Mutating a minibinder against a YdeI/OmpD-associated protein

The surface this binder covers runs from a patch of beta strands, across several loops, to a helical region. It mixes nonpolar side chains with many arginines and lysines. The target is a protein annotated as bacteriocin-protection, YdeI or OmpD-associated, possibly just one domain of it, and the binder has 89 residues built around beta strands.

Target sequence: MTELGLHTVLWGSGPAAAIVLSDEQVESLGAGKAFPVSVTIGGRTARLRVARMGGKNLIGFSKAVRAELGVEIDQEVDAVIAVDTAERTVEEPPALAEALDADPALRGAFDALSYTARKEHARTVAEAKQEATRERRLARIIESLRG

Starting binder: SDEIYADKVKAEVLEKKEDTVTVELTDGDYITKVTLEKEPNNSPNSYAGFFYLKVDGEYYFSNGLFDIDPKGKVYLELDAEKLEKKDLQ

Modelled complex:
Amino acid sequence: MTELGLHTVLWGSGPAAAIVLSDEQVESLGAGKAFPVSVTIGGRTARLRVARMGGKNLIGFSKAVRAELGVEIDQEVDAVIAVDTAERTVEEPPALAEALDADPALRGAFDALSYTARKEHARTVAEAKQEATRERRLARIIESLRG
Amino acid sequence: SDEIYADKVKAEVLEKKEDTVTVELTDGDYITKVTLEKEPNNSPNSYAGFFYLKVDGEYYFSNGLFDIDPKGKVYLELDAEKLEKKDLQ
Repeated sequence: MTELGLHTVLWGSGPAAAIVLSDEQVESLGAGKAFPVSVTIGGRTARLRVARMGGKNLIGFSKAVRAELGVEIDQEVDAVIAVDTAERTVEEPPALAEALDADPALRGAFDALSYTARKEHARTVAEAKQEATRERRLARIIESLRG
Repeated sequence: SDEIYADKVKAEVLEKKEDTVTVELTDGDYITKVTLEKEPNNSPNSYAGFFYLKVDGEYYFSNGLFDIDPKGKVYLELDAEKLEKKDLQ
């Protein structure tokens, strides 16, 4: 609990770039088969995810992540991998925050949603270019929260 | 890089097991079926995996977090990388 250091080669196959973990390495982290991780290479840290593909355990490295960490496919890396238990927060647009803060039951219901659901609701309100569209989207969110 | 959101992807739960879910992602004639692993550290309804998808005529390889609410609605957080046609089979 819950950190793994390893020396490995950044694996590439077609569009995929990843650190590959054995089943034993994933088990040593103790967080199941898919879970968020902090990965540190060369003093730089990214928040990534362990997930399965084709029977392999992978931590995916998109082009943006590879640029951020200064790594390339086929490069030897020394990585420190830790289970990421930090709570993820969502930046709430003003219209959403005001509606939720005005009604403790709505605030409670919204805060009980998963991070992904909260983030998607916030995005749809934030992206509305017209007030009428924003009002409709907000109303649908509120209706869904009241059930 | 283009962001891909739940309202851009048709997603349907085909099968839900104790520790996995199988989801079908559809854009016109392009169909992707992926089995995702439960990611309980995010929420009890969260799943993660790697997959290909098509959105608005463009092809992507992505990893992602799927959240499936009790009513079956799918929410997505994707880290997608656009593919060029030479990268497709």

All structures and outcomes here are computed predictions, with no measured affinities behind them. Each mutant is made from the current lead, the best design so far, and compared with it. Mutations are always in the binder and come in pairs, so their individual effects can only be inferred.

1. Problem: How does the starting design respond to E39M+D67K, in a loop and strand 6? Solution: The mutant is far inferior by the score and yields no reliable model of the complex. In the lead, binder Glu39 forms a salt bridge with target Arg49, and binder Asp67 hydrogen-bonds to target Ser114. Methionine cannot keep the salt bridge, and lysine brings positive charge toward an already basic surface. Either could be responsible.

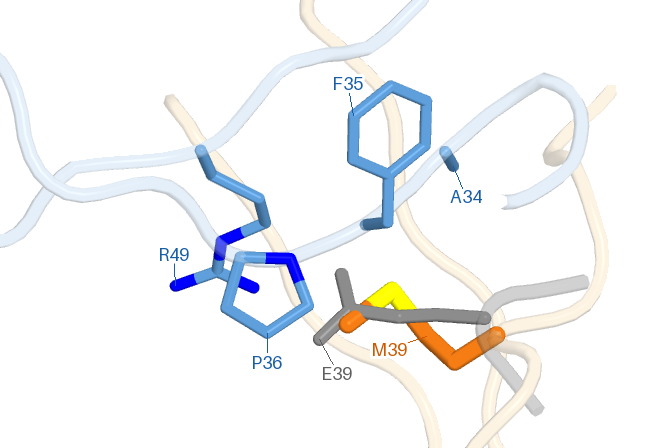
E39M near target Ala34, Phe35, Pro36 and Arg49, with the old side chain gray, the new one orange and target residues blue. Throughout, dashed lines are the polar contacts of just the one model drawn; only those that persist from model to model count as bonds in the text.

2. Problem: What follows from F50M+E81F, in strands 5 and 7? Solution: Predicted affinity is much lower. Binder Phe50 lies against target Ala51, Met53, Leu58 and Gly60. Methionine keeps most of this patch and adds a backbone hydrogen bond to target Arg52, but may fill the space less well than a flat ring. Binder Phe81 still touches target Lys63, without the salt bridge that glutamate makes.

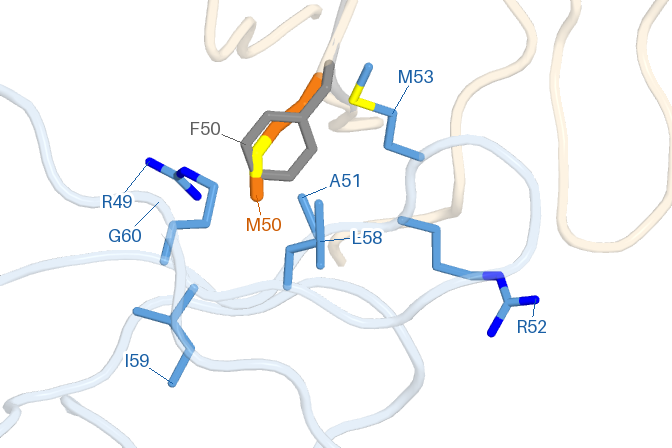
F50M among target Ala51, Arg52, Met53, Leu58, Ile59 and Gly60.

3. Problem: How does L65V+E77R, in strands 6 and 7, compare with the current lead? Solution: It underperforms in silico. Binder Glu77 pairs with target Arg88 and Lys119, whereas arginine loses both salt bridges and sits near target Arg49 and Arg88. Repulsion probably outweighs its new packing on target Tyr115. Binder position 65 only grazes the target as either leucine or valine.

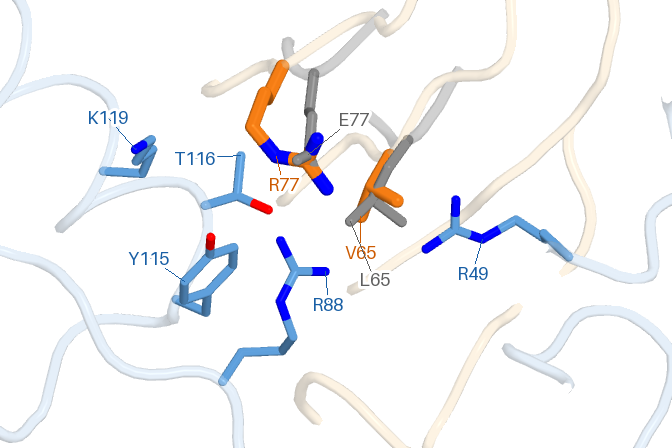
L65V+E77R with target Arg49, Arg88, Tyr115, Thr116 and Lys119.

4. Problem: What is the effect of A48V+E81K, in strands 5 and 7? Solution: The pair is predicted to destabilize the complex greatly, and no dependable binding mode emerges. Binder Ala48 rests against target Arg49, where a branched valine may be too bulky. At binder position 81, lysine replaces the acidic partner of target Lys63 with a like charge.

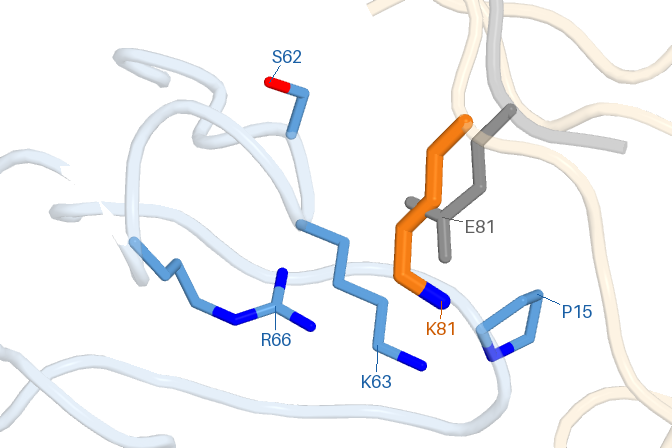
E81K beside target Pro15, Ser62, Lys63 and Arg66.

5. Problem: Both mutations in A48K+F50R fall in strand 5. How does this mutant fare? Solution: It underperforms badly in silico, with no trustworthy placement on the target. Judging from the lead, binder Lys48 would face target Arg49, while binder Arg50 would push a charge into the nonpolar patch around target Met53 and Leu58. Repulsion and the cost of burying a charge are both plausible causes.

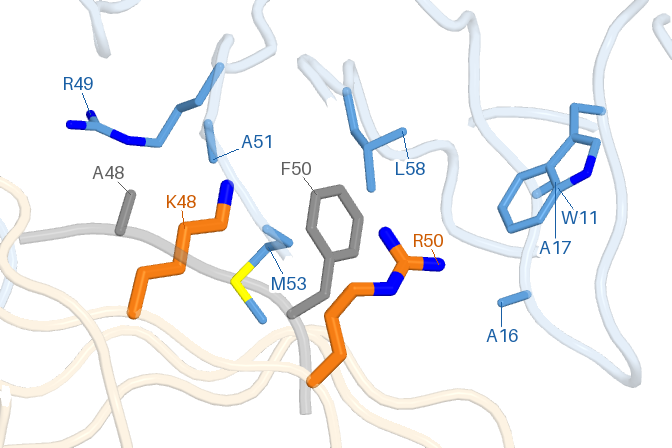
A48K+F50R near target Trp11, Ala16, Arg49, Ala51, Met53 and Leu58.

6. Problem: What happens with the loop mutations E18K+N41Q? Solution: The mutant is predicted to bind more tightly and becomes the current lead. Binder Asn41 packs against target Pro36, while the longer glutamine hydrogen-bonds to the backbone of target Ala31. That extra reach may help anchor the loop. Binder position 18 has no persistent target contact before or after, though an indirect contribution remains possible.

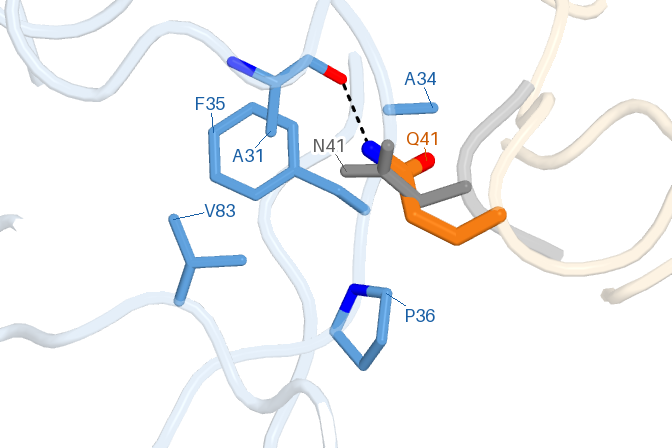
N41Q with target Ala31, Ala34, Phe35 and Pro36.

7. Problem: How does E37L+E77H, in strands 4 and 7, affect the current lead? Solution: Predicted affinity is far lower. Leucine preserves the packing of binder Glu37 against target Lys33 and Arg52, but not its salt bridge to Arg52. Binder Glu77, which in this lead packs on target Tyr115 and pairs with Lys119, becomes a histidine that only brushes them. Losing charge pairs at separate sites is the likely cost.

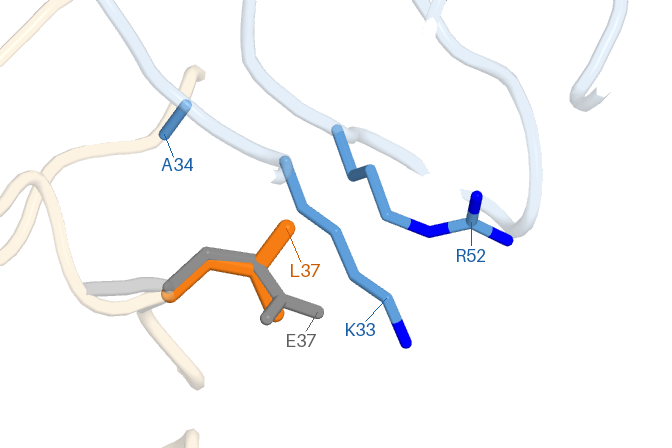
E37L beside target Lys33, Ala34 and Arg52.

8. Problem: What does D7E+D67F, in a loop and strand 6, do? Solution: The mutant is predicted to bind much more weakly. Binder Asp7 forms a salt bridge with target Arg123, yet glutamate, despite its identical charge, makes no lasting contact. Binder Phe67 touches target Ser114 but gives up aspartate's hydrogen bond to it, along with the packing on target Thr116. Side-chain geometry may matter at both positions.

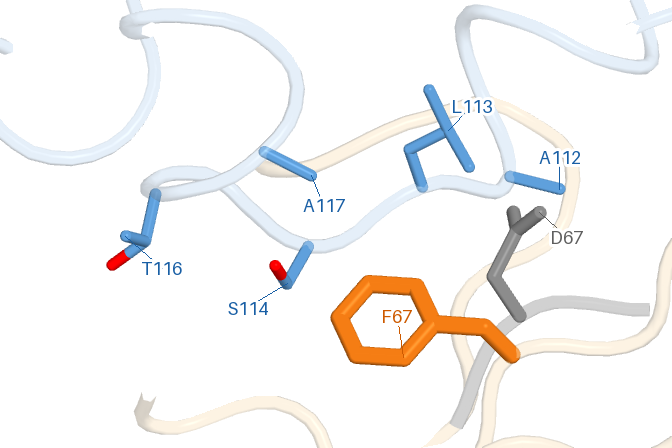
D67F near target Leu113, Ser114, Thr116 and Ala117.

9. Problem: E37Y+N42Y puts tyrosines in strand 4 and a nearby loop. What is the result? Solution: It is inferior by the score, and by a wide margin. Binder Tyr37 still lies against target Lys33 and Arg52 but has no charge for the salt bridge. Binder Tyr42 trades asparagine's hydrogen bond to target Thr116 for one to target Arg88, and also packs on target Pro36. These new contacts apparently do not make up for those lost.

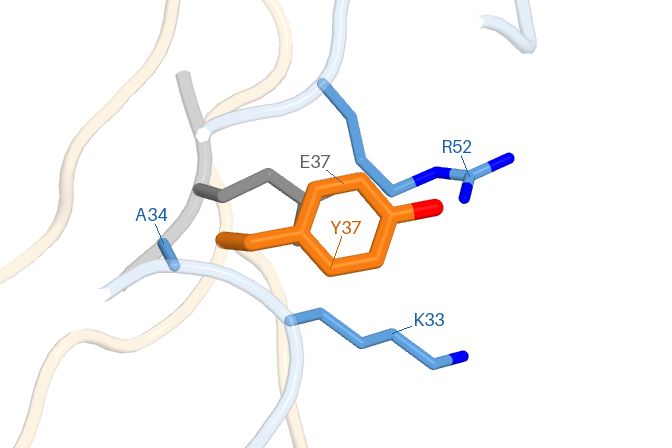
E37Y with target Lys33, Ala34 and Arg52.

10. Problem: Where does Y52N+E81K, in strands 5 and 7, stand against the current lead? Solution: It strongly underperforms in silico. Binder Tyr52 covers target Pro15 and Met53, whereas the small, polar asparagine hardly reaches Met53. Binder Glu81 packs on target Lys63 and hydrogen-bonds to its backbone, but lysine makes no stable contact. Reduced nonpolar burial and the missing hydrogen bond could both contribute.

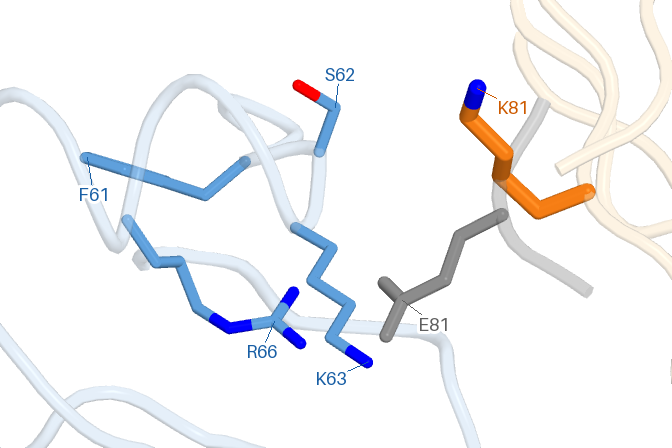
E81K near target Phe61, Ser62, Lys63 and Arg66.

11. Problem: What comes of N42E+Y75I, in a loop and strand 7? Solution: Predicted affinity is higher, and both mutations pass into the current lead. Binder Glu42 exchanges the hydrogen bond to target Thr116 for one to the backbone of target Tyr115, and packs on Ser114 and Tyr115. An acid suits the start of a helix, where backbone NH groups are exposed. Binder Ile75 keeps tyrosine's contacts with target Ala117 and Glu120 while swapping His121 for Thr116, perhaps fitting more snugly. Binder Glu3 also gains a salt bridge to target Lys119, so the credit cannot be assigned.

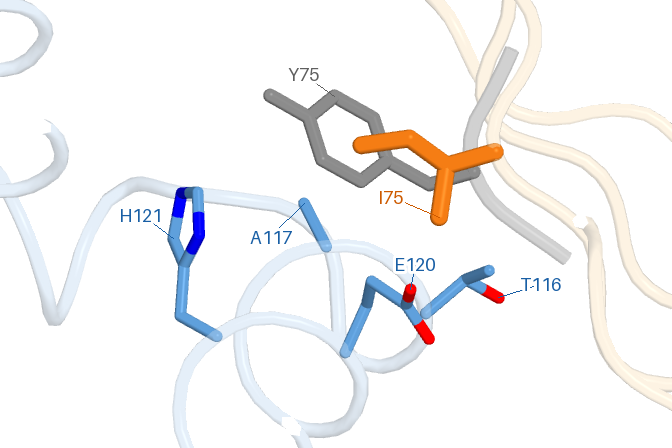
Y75I against target Thr116, Ala117, Glu120 and His121.

12. Problem: How do the loop mutations Y5E+E39G perform? Solution: They are predicted to destabilize the complex substantially. Binder Tyr5 packs against target Arg123, but glutamate fails to engage it despite the opposite charge. Glycine removes the salt bridge from binder Glu39 to target Arg49 and most of its packing on target Ala34 and Phe35. It may also loosen the loop.

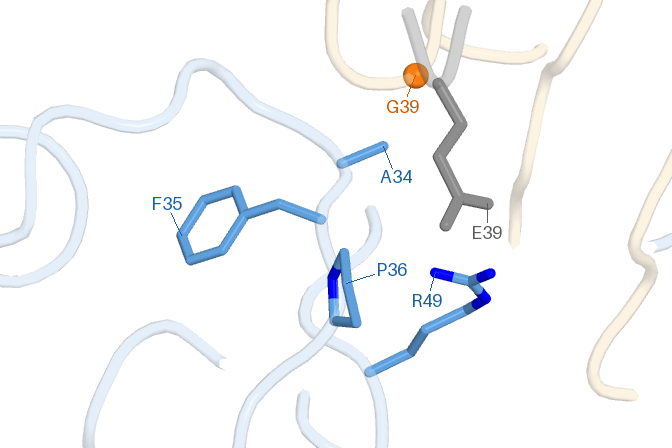
E39G beside target Ala34, Phe35, Pro36 and Arg49.

13. Problem: What is the outcome of K38R+F51W, in strands 4 and 5? Solution: The mutant is far inferior by the score, and its position on the target is unresolved. Binder Lys38 only skims target Ala34, and binder Phe51 only skims target Met53, so these contacts do not explain the result. The larger side chains might disturb the binder's own structure.

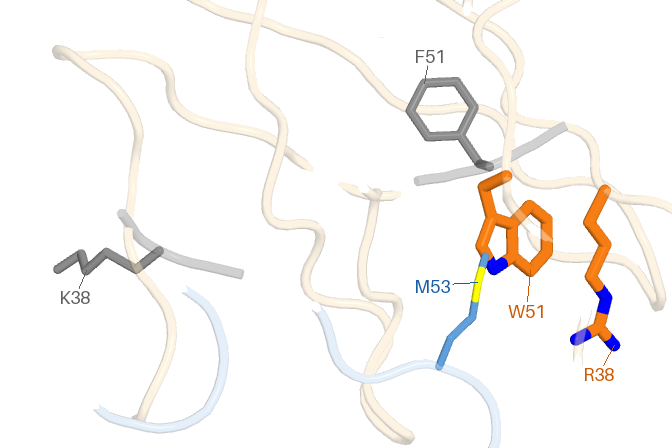
K38R+F51W with target Met53.

14. Problem: How does the current lead respond to D67V+L83F, in strand 6 and a loop? Solution: Much weaker binding is predicted. Valine cannot reproduce the hydrogen bond from binder Asp67 to target Ser114, and it makes only faint contact with Ser114 and Thr116. Binder position 83 packs on target Pro15 as either leucine or phenylalanine. The lost hydrogen bond is the clearer suspect, though several surrounding contacts also shift.

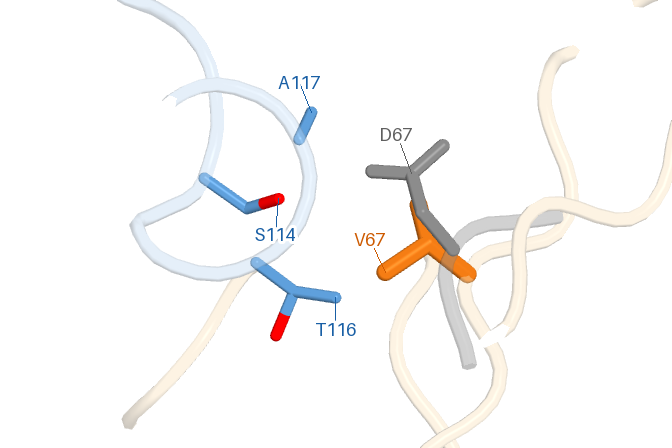
D67V near target Ser114, Thr116 and Ala117.

15. Problem: What does E37F+D87N, in strand 4 and a loop, change? Solution: Predicted affinity is lower. Like leucine and tyrosine, phenylalanine at binder position 37 retains the packing on target Lys33 and Arg52 without the salt bridge, again suggesting that packing alone is insufficient. Binder Asp87 rests on target Pro15, while asparagine slips away to a slight contact with target Gly14.

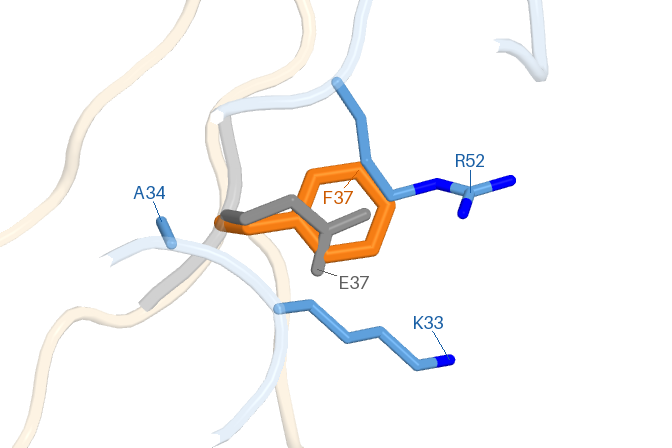
E37F beside target Lys33, Ala34 and Arg52.

16. Problem: How does F51K+L76Q, in strands 5 and 7, compare? Solution: It underperforms severely in silico and gives no credible bound arrangement. Binder Phe51 and Leu76 have only marginal contact with target Met53 and Thr116, respectively, so the interface offers little explanation. Both may support the binder's fold, and the earlier mutant carrying tryptophan at position 51 suggests that size could matter as well as polarity.

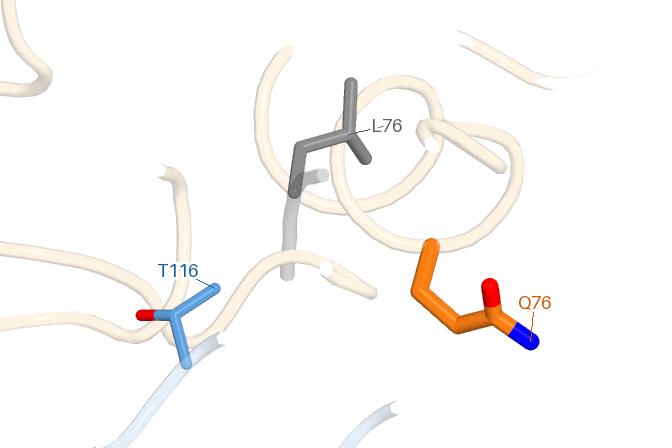
L76Q near target Thr116, with the mutant superimposed on the lead's pose.

17. Problem: What results from P40L+S62A, in a loop and strand 6? Solution: The mutant outperforms the current lead in silico and replaces it. Neither binder Pro40 nor binder Ser62 has a sustained target contact. Leucine lightly touches target Gly32 and Ala34, and alanine remains out of contact. Elsewhere, binder Asp67 gains packing on target Ala117 and binder Asp87 on target Gly14, while binder Glu39 leaves target Phe35. Removing proline may let the loop settle differently, but the contacts give no clear cause.

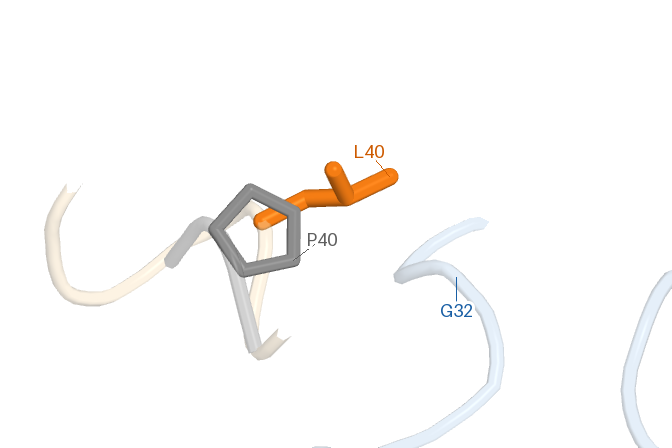
P40L next to target Gly32.

18. Problem: What is the effect of E37R+D67E, in strands 4 and 6? Solution: The mutant is predicted to bind far more weakly, with no convincing model of the complex. Binder Arg37 would put positive charge beside target Lys33 and Arg52, where glutamate forms its salt bridge. Binder Glu67 keeps aspartate's charge but may be too long for the hydrogen bond to target Ser114. The charge reversal could also account for the result alone.

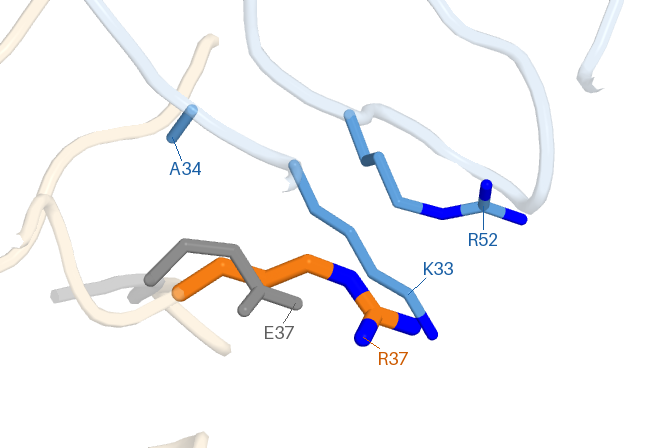
E37R with target Lys33, Ala34 and Arg52.

The best design overall is mutant 17, which carries E18K+P40L+N41Q+N42E+S62A+Y75I. It is far superior to the starting design by the score, and its interface is modelled with confidence.

Final binder: SDEIYADKVKAEVLEKKKDTVTVELTDGDYITKVTLEKELQESPNSYAGFFYLKVDGEYYFANGLFDIDPKGKVILELDAEKLEKKDLQ

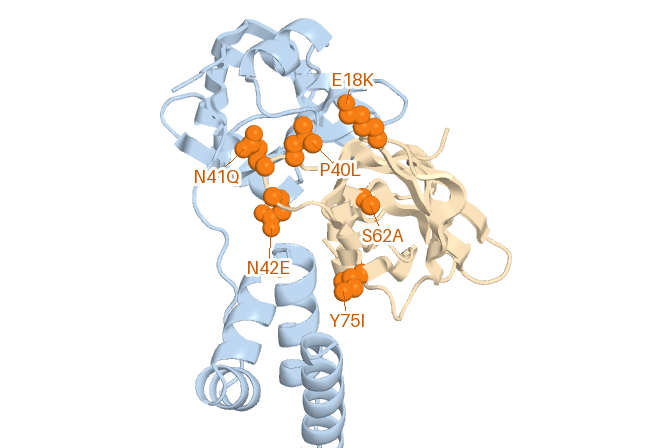
The whole final complex, with the target pale blue, the binder pale orange and side chains that differ from the start as orange spheres.

For this target, the predictions favor a nonpolar patch surrounded by well-placed acids. Binder Phe50, Tyr52 and Phe61 gather around target Met53, with Phe50 also covering Ala51, Leu58 and Gly60. Aromatic rings appear to suit this patch, although binder position 61 is untested. Among the acids, binder Glu37 pairs with target Arg52, Glu39 with target Arg49 and Glu77 with target Lys119, while Glu81 hydrogen-bonds to the backbone of target Lys63.

At the target's helical region, the predictions favor a short aspartate at binder position 67 to reach target Ser114, and glutamate at 42 together with isoleucine at 75. Binder Tyr5 adds packing on target Arg123. The binder loop at positions 40 to 42 takes part in every predicted gain, always alongside a mutation elsewhere.

The predictions disfavor neutralizing or reversing the interface acids, placing positive charges opposite the target's arginines and lysines, and replacing the aromatic patch with polar side chains. They also argue for keeping binder Phe51 and Leu76, which may matter to the fold despite making little contact with the target.